Scientist: The target is the flagellar protein FliS from Actinomycetota: MTAAHLRDRYLQDSINTASPARLLVMLYDRLILDLTQGEEALREGDRDAAHERITHAQEIVLELRVTLDLEAWDGAPGLANLYGFILTELIGANIAKSPERVAGCRTLLEPLRDAWREAAVAAK

The starting binder is a nanobody: QLQLVESGGGLVQAGGSLRLSCTASGSTRSMGWFRQGPGKEREFVAYIYIRLGIIYYADSVKGRFTISRDNAKNTLYLQMNSLKSEDTAVYYCAARPESYNSYFVWGKGTRVTVSS

Backbone model:
């Protein structure tokens, strides 16, 4: 059984209590939107809008990390480490005003959002 | 430990309105409403992430239900308008405490019955 199967089983259990899985997908959707809009704002030179979007994205990643149950699933510690990396990277991207680093964070997160969405739809 | 007390359920005719309340015994990071109809699985209704300013509604209730909060009273409201028989359910308040944890705290529920 692969690590991906273990993650799928954890997500499936969360989806069977419809509230956690749906809320997870909704948070990821907003996170991806914030990163997209933050990147666009940086490319347009709108530093105030970029700061607002990137900071909101950081708070969403923090919420995702602090609500993750490290003992419920073998992949949870690895996911928590990824969230920690994203938090640090977004801080740096905002200081440097780097749209490329913001886009890098989005690229890491989009496959996870897609996986959560797929599992949420497949549940019952 | 955080406790949630729901109120405001009852019997109402289709097309009518009800307002549910949920009072929390302490600070929460997020709160919301879920429901379970007869013979159905529990489903999401509305949720708010308080400091993030994020509010979500289930598609089945958008435009008819409104979530709001009175921060001074630590109370979450669900205004339910244009009620349908399909809205008949036990409505549960759920919250995540201000302290970090991965679990919801649930209320006991309040019953809403919509008659034709």
């Amino acid at each position: 059984m692969t690590a991906a199967h273990l993650r799928d089983r954890y997500l499936q259990d969360s989806i069977n209590t419809a509230s956690p899985a749906r809320l997870l997908v909704m948070l990821y959707d907003r996170l991806i939107l914030d990163l997209t809009q933050g990147e666009e704002a940086l490319r347009e030179g709108d530093r105030d809008a970029a700061h607002e979007r990137i900071t909101h994205a950081q708070e969403i990643v923090l919420e995702l990390r602090v609500t993750l149950d490290l003992e419920a699933w073998d992949g949870a510690p690895g996911l928590a480490n990824l969230y920690g990396f994203i938090l640090t990277e977004l801080i740096g991207a905002n200081i440097a005003k780097s749209p490329e680093r913001v886009a890098g964070c989005r690229t890491l997160l989009e496959p996870l959002r897609d996986a959560w969405r797929e599992a949420a739809v497949a549940a019952k | 430990q955080l406790q949630l007390v729901e109120s405001g359920g009852g019997l109402v005719q289709a097309g009518g309105s009800l307002r549910l309340s949920c009072t929390a015994s302490g600070s929460t990071r997020s709160m919301g409403w879920f429901r379970q109809g007869p013979g159905k699985e529990r489903e999401f209704v509305a949720y708010i992430y308080i400091r993030l300013g994020i509010i979500y509604y289930a598609d089945s209730v958008k435009g008819r239900f409104t979530i709001s909060r009175d921060n001074a009273k630590n109370t979450l409201y669900l205004q339910m308008n244009s009620l349908k028989s399909e809205d008949t359910a036990v409505y549960y308040c759920a919250a995540r405490p201000e302290s970090y944890n991965s679990y919801f705290v649930w209320g006991k529920g309040t019953r809403v019955t919509v008659s034709s």

How does it sit?

Colleague: All structures and outcomes here are computed rather than measured, with each effect drawn from a comparison of predicted interfaces. Numbering runs sequentially along each chain, without an antibody scheme.

The binder covers a mostly helical site. Its F34, F44, Y47, Y56 and F104 gather around target S19, P20, R22, L23 and M26, while its Y49, L52 and I54 cover target L27, H56, E59, I60 and E63. Binder R29 forms a salt bridge with E63, and binder R96, Y100, S102 and Y103 meet target V66, T67 and D69.

Scientist: The first round makes S102D and F104D in the binder. The serine rests against target T67 and D69, the phenylalanine against P20 and L23. Briefly, what happens to binding?

Colleague: The pair greatly impairs predicted binding, and no reliable pose emerges. Carboxylates beside acidic D69 and a nonpolar patch could both be unfavorable, but this round cannot separate them.

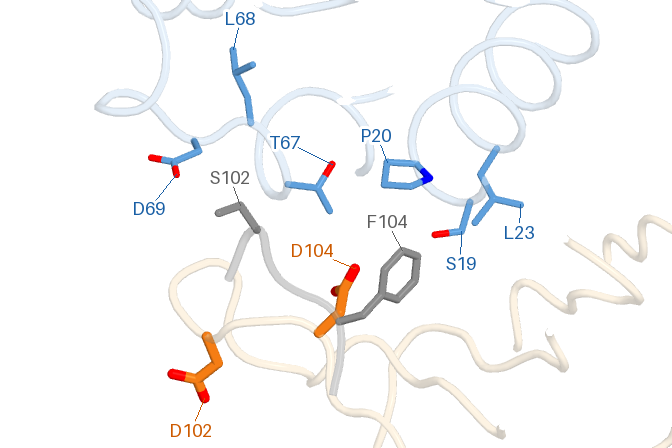
Binder edits F104D and S102D overlaid on the earlier pose, with old side chains gray, new ones orange, and target residues including P20, L23, T67 and D69 blue. Throughout, dashed lines are the polar contacts of just the one model drawn; some don't hold up in repeat predictions, and the text doesn't count them.

Scientist: Binder L52 touches target E59 and I60 and has a backbone hydrogen bond to H56, while binder R96 lies against T67. Do L52W and R96N hurt binding?

Colleague: Yes, they are predicted to hurt it badly. The binder cannot be placed with confidence. Tryptophan may be too bulky against that helix, though neither edit is isolated.

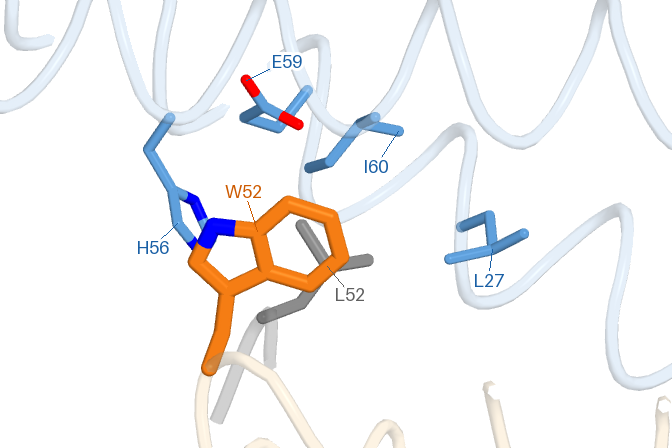
L52W overlaid on the earlier pose, near target L27, H56, E59 and I60.

Scientist: R29K changes the salt-bridge partner of target E63, and F104Y the ring on target P20 and L23. Is that a stronger binder, a weaker one, or no change?

Colleague: A much weaker one in the prediction, with no dependable pose. Lysine keeps the charge but lacks arginine's forked hydrogen-bonding group, and tyrosine brings a hydroxyl to a nonpolar surface. Either could matter.

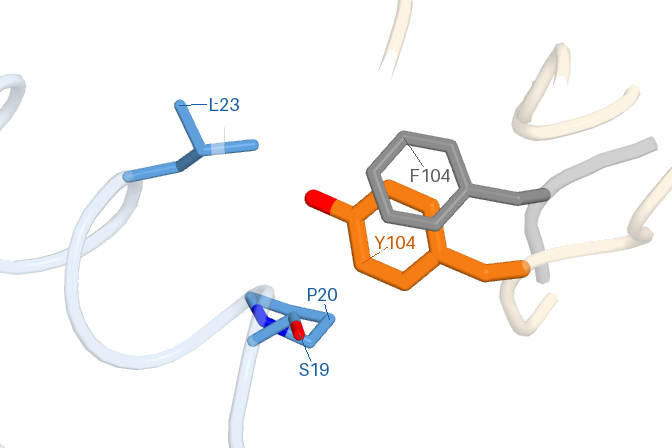
F104Y beside target S19, P20 and L23.

Scientist: What does F104D alone do, replacing that same ring on target P20 and L23?

Colleague: It severely impairs modelled binding and leaves the pose uncertain. Aspartate probably pays heavily for shedding water against proline and leucine, which offer its charge no partner.

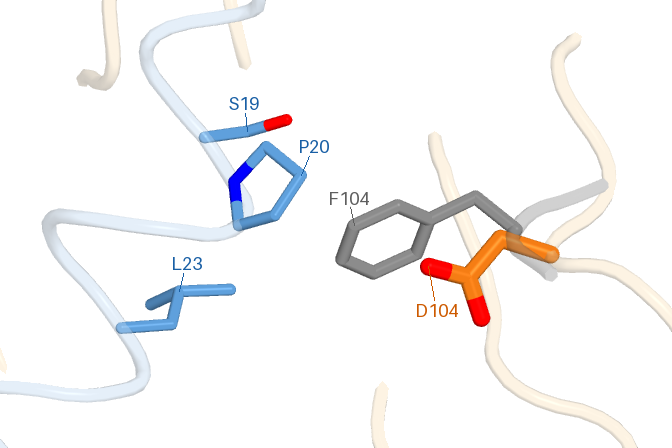
F104D overlaid on the earlier pose, near target S19, P20 and L23.

Scientist: Binder R96 and S102 both touch target T67, and the serine also meets D69. Do R96N and S102Q hurt?

Colleague: No, predicted binding is essentially unchanged, so the starting design remains the current lead. N96 only grazes target S19, E63 and T67, and Q102 has no lasting contact. Binder F34 moves from target S19 to P20, binder F104 picks up S19, and binder W106 reaches P20. Those gains may offset the losses.

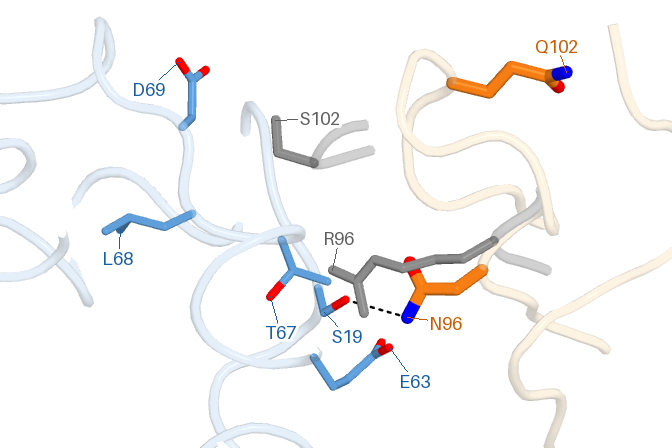
R96N and S102Q with target S19, E63, T67, L68 and D69.

Scientist: How would you sort F104L, again at the ring against target P20 and L23: stronger, weaker or no change?

Colleague: Stronger, by prediction, and it becomes the current lead. L104 only brushes P20, so the contacts don't explain the gain. Leucine may suit the spot by staying nonpolar while taking less room.

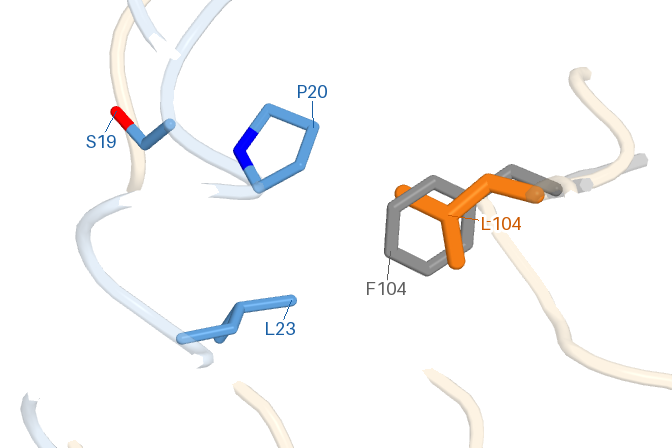
F104L beside target S19, P20 and L23.

Scientist: Next come Y47F and L52I. The tyrosine sits on target L23, and the leucine meets H56, E59 and I60. Their effect on binding?

Colleague: They impair it in the model. Both new residues keep those contacts, including the backbone hydrogen bond to H56, but the pose shifts and binder S102 loses target T67. The missing hydroxyl or isoleucine's branching near the backbone might alter the seating.

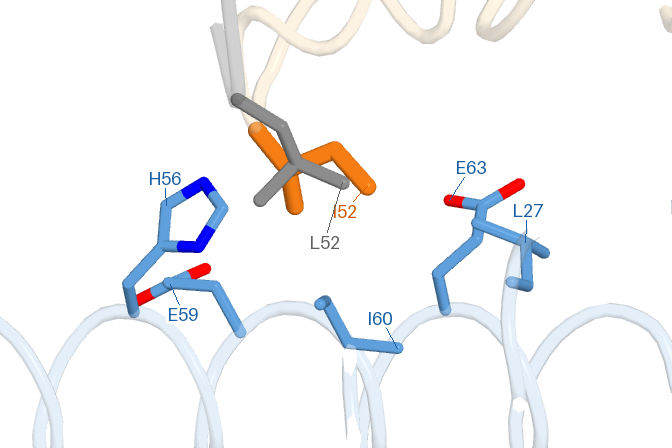
L52I among target L27, H56, E59, I60 and E63.

Scientist: In the current lead, S102 touches target T67, L68 and D69. Does S102Y hurt binding?

Colleague: Yes, it is expected to. Y102 lies against T67 and their backbones form a hydrogen bond, but its other contacts go, the binder shifts, and its F34 leaves target S19. The rigid ring probably fits only by displacing the binder.

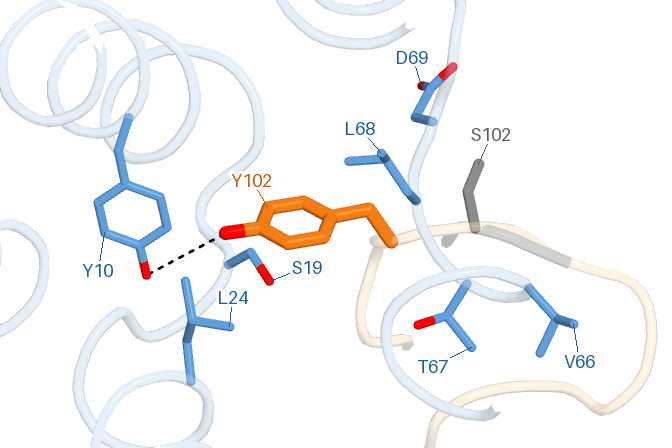
S102Y with target residues including V66, T67, L68 and D69.

Scientist: Binder R29 pairs with target E63 and now also touches V66. Is R29E stronger, weaker or the same?

Colleague: Far weaker, as computed, with no trustworthy pose. Reversing the charge likely turns attraction to E63 into repulsion.

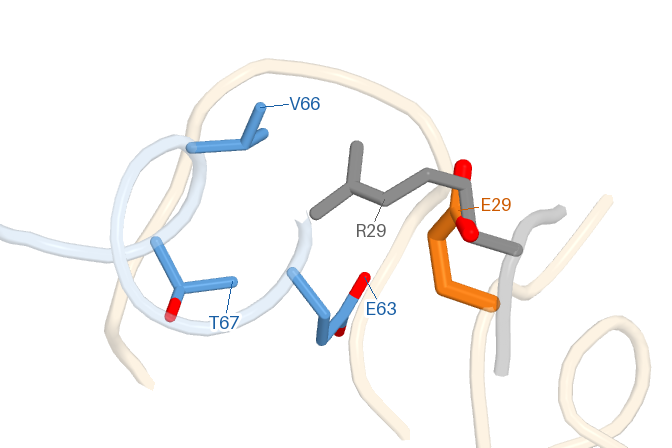
R29E near target E63, V66 and T67.

Scientist: Binder Y56 leans on target M26 and hydrogen-bonds to its backbone. In brief, Y56R and binding?

Colleague: It improves predicted binding and joins F104L in the current lead. R56 loses the hydrogen bond but still rests on M26, and binder Y47, Y49 and I54 now reach that methionine too. Arginine's flexible chain may let these neighbors close around it.

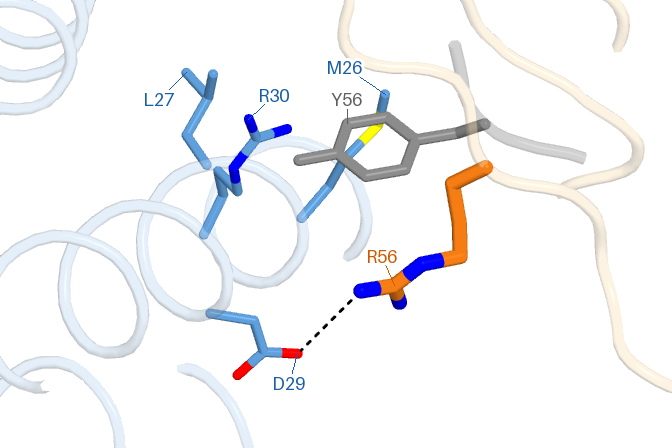
Y56R with target M26, L27, D29 and R30.

Scientist: Does R96F, replacing the arginine against target T67, harm binding?

Colleague: Yes, the predicted harm is large, and no convincing pose remains. A stiff ring may fit poorly at the base of this binder loop as it stands.

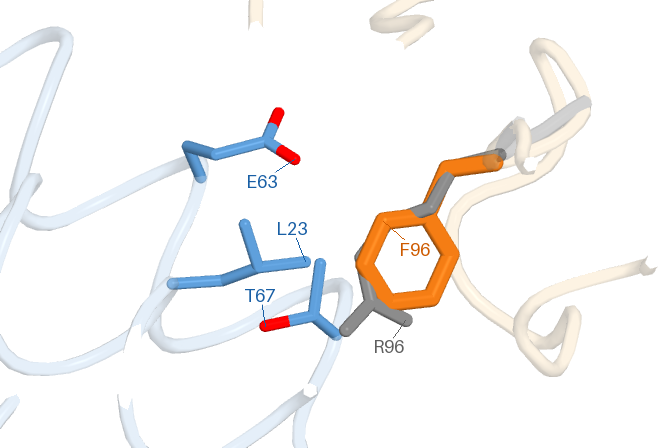
R96F overlaid on the earlier pose, near target L23, E63 and T67.

Scientist: Binder Y47 now covers target L23 and M26, and binder S102 meets T67 and D69. Where do Y47V and S102F fall: stronger, weaker or unchanged?

Colleague: Much weaker in the model, with the placement unresolved. Valine may be too short to cover its patch, and phenylalanine may crowd position 102, as tyrosine seems to. Their shares are unknown.

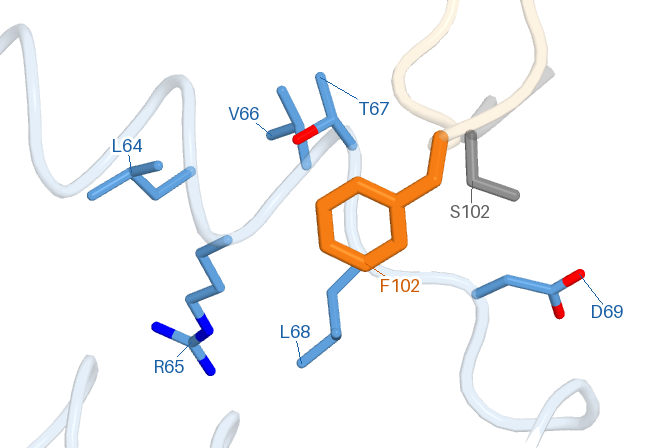
S102F overlaid on the earlier pose, along target L64 through D69.

Scientist: Binder Y103 only skims target D69 in the current lead. What does Y103P do to binding?

Colleague: It sharply impairs predicted binding, and there is no reliable pose to inspect. Proline removes the ring and constrains the backbone, either of which could distort the loop.

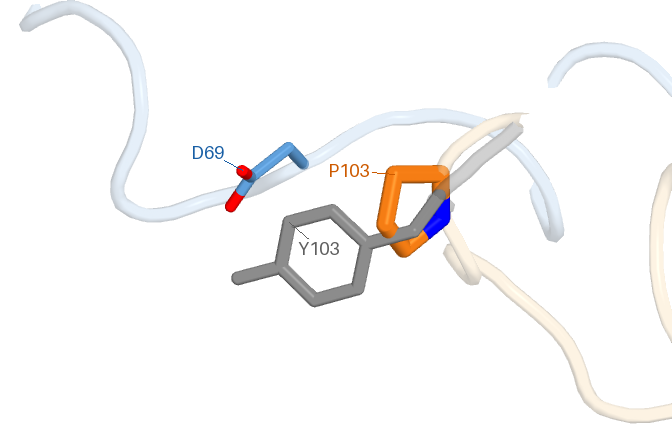
Y103P overlaid on the earlier pose, near target D69.

Scientist: Does Y103A hurt, at that same light contact with target D69?

Colleague: Yes, computed binding suffers greatly. A103 makes no consistent contact, and neighboring S102 loses target T67 and D69. Since alanine lacks proline's constraint, the tyrosine side chain itself probably supports the loop.

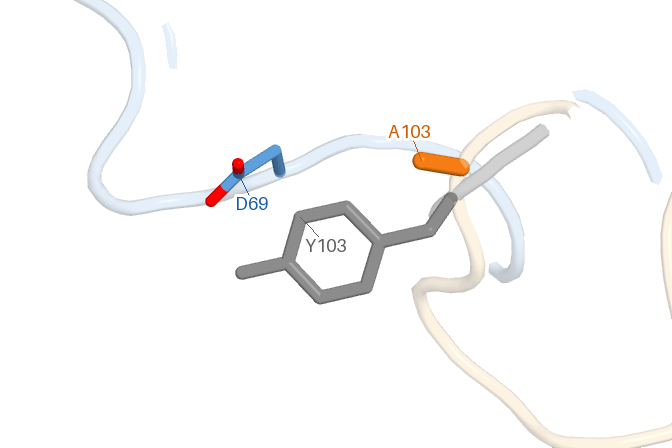
Y103A near target D69.

Scientist: Take Y47F alone, at the ring on target L23 and M26. Stronger, weaker or no change?

Colleague: Far weaker, the prediction says. F47 keeps L23 but loses M26, suggesting that the hydroxyl extends or orients the side chain. The drop is larger than when L52I accompanies it, but that comparison uses an earlier lead.

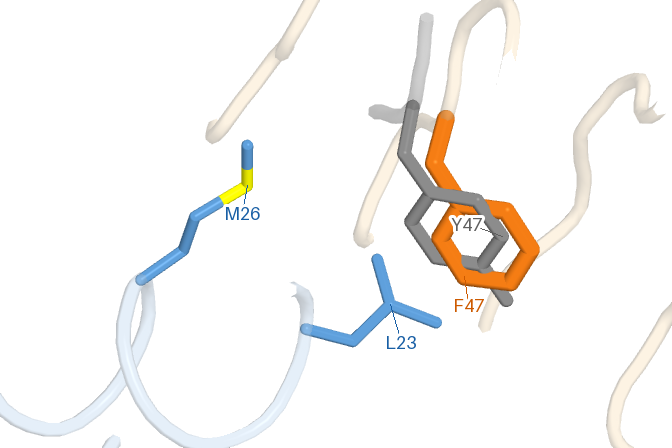
Y47F beside target L23 and M26.

Scientist: Binder R51 has no regular target partner, while binder Y100 rests on target V66. Briefly, R51K with Y100I?

Colleague: They strongly impair modelled binding, leaving no clear pose. Losing the ring on V66 is a plausible cause, but R51 could matter indirectly.

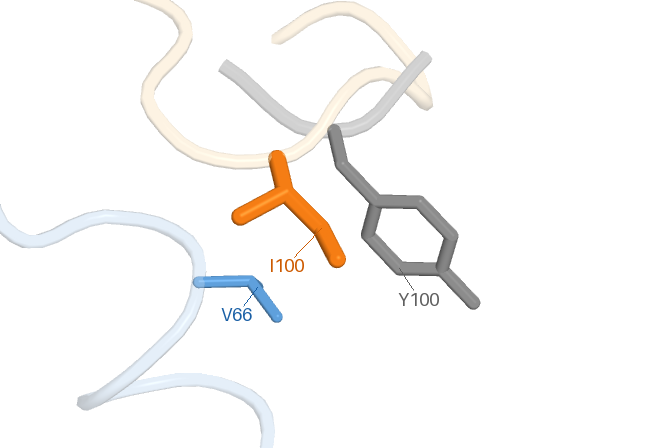
Y100I overlaid on the earlier pose, near target V66.

Scientist: Binder R96 touches target T67, and binder P97 has no stable target contact. Do R96F and P97S together hurt?

Colleague: No, they are predicted to help, and both enter the current lead. F96 lies on T67, while S97 still has no steady partner. Binder F34 trades target S19 for P20, and binder L104 settles onto P20. Since R96F alone fares so poorly on the same background, serine may free the loop to accommodate the ring. P97S alone is untested.

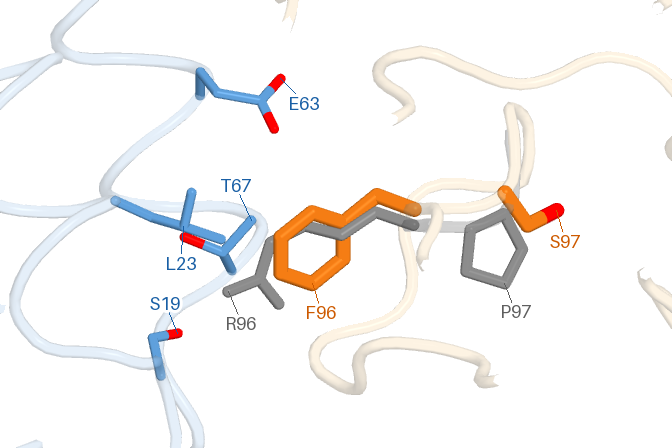
R96F and P97S with target S19, L23, E63 and T67.

Scientist: Binder R29 lies against target E63 and forms the salt bridge. Is R29Q stronger, weaker or unchanged?

Colleague: Much weaker by prediction, without a credible pose. Glutamine can hydrogen-bond but is shorter and neutral, so it probably cannot replace the charge pair.

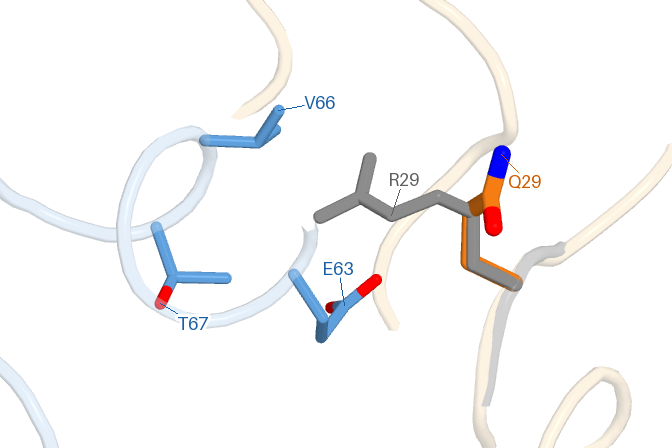
R29Q near target E63, V66 and T67.

Scientist: Which design comes out best overall?

Colleague: The one carrying Y56R, R96F, P97S and F104L: QLQLVESGGGLVQAGGSLRLSCTASGSTRSMGWFRQGPGKEREFVAYIYIRLGIIRYADSVKGRFTISRDNAKNTLYLQMNSLKSEDTAVYYCAAFSESYNSYLVWGKGTRVTVSS

Its predicted binding is far better than the starting design's, with moderate confidence in the modelled interface.

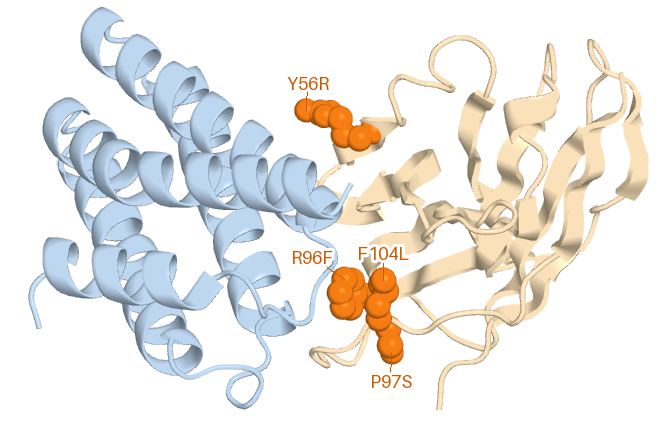
The whole final complex, with the target pale blue, the binder pale orange, and side chains that differ from the start as orange spheres.

Scientist: So what does this target want from a binder?

Colleague: The predictions favor close coverage of its nonpolar P20, L23 and M26, alongside a salt bridge to E63. On the binder, that means leucine at 104, tyrosine at 47, and arginine at both 56 and 29. Binder L52 keeps its backbone bond to target H56, and binder Y100 covers V66, though neither is edited alone. Near target T67 and D69, the predictions favor F96 together with S97, a small serine at 102, and tyrosine at 103, apparently as loop support. Glutamine at 102 is tolerated alongside N96.

They argue against aspartate at 104, glutamate or glutamine at 29, an aromatic ring at 102, removing the hydroxyl at 47 or the ring at 103, and placing F96 next to P97.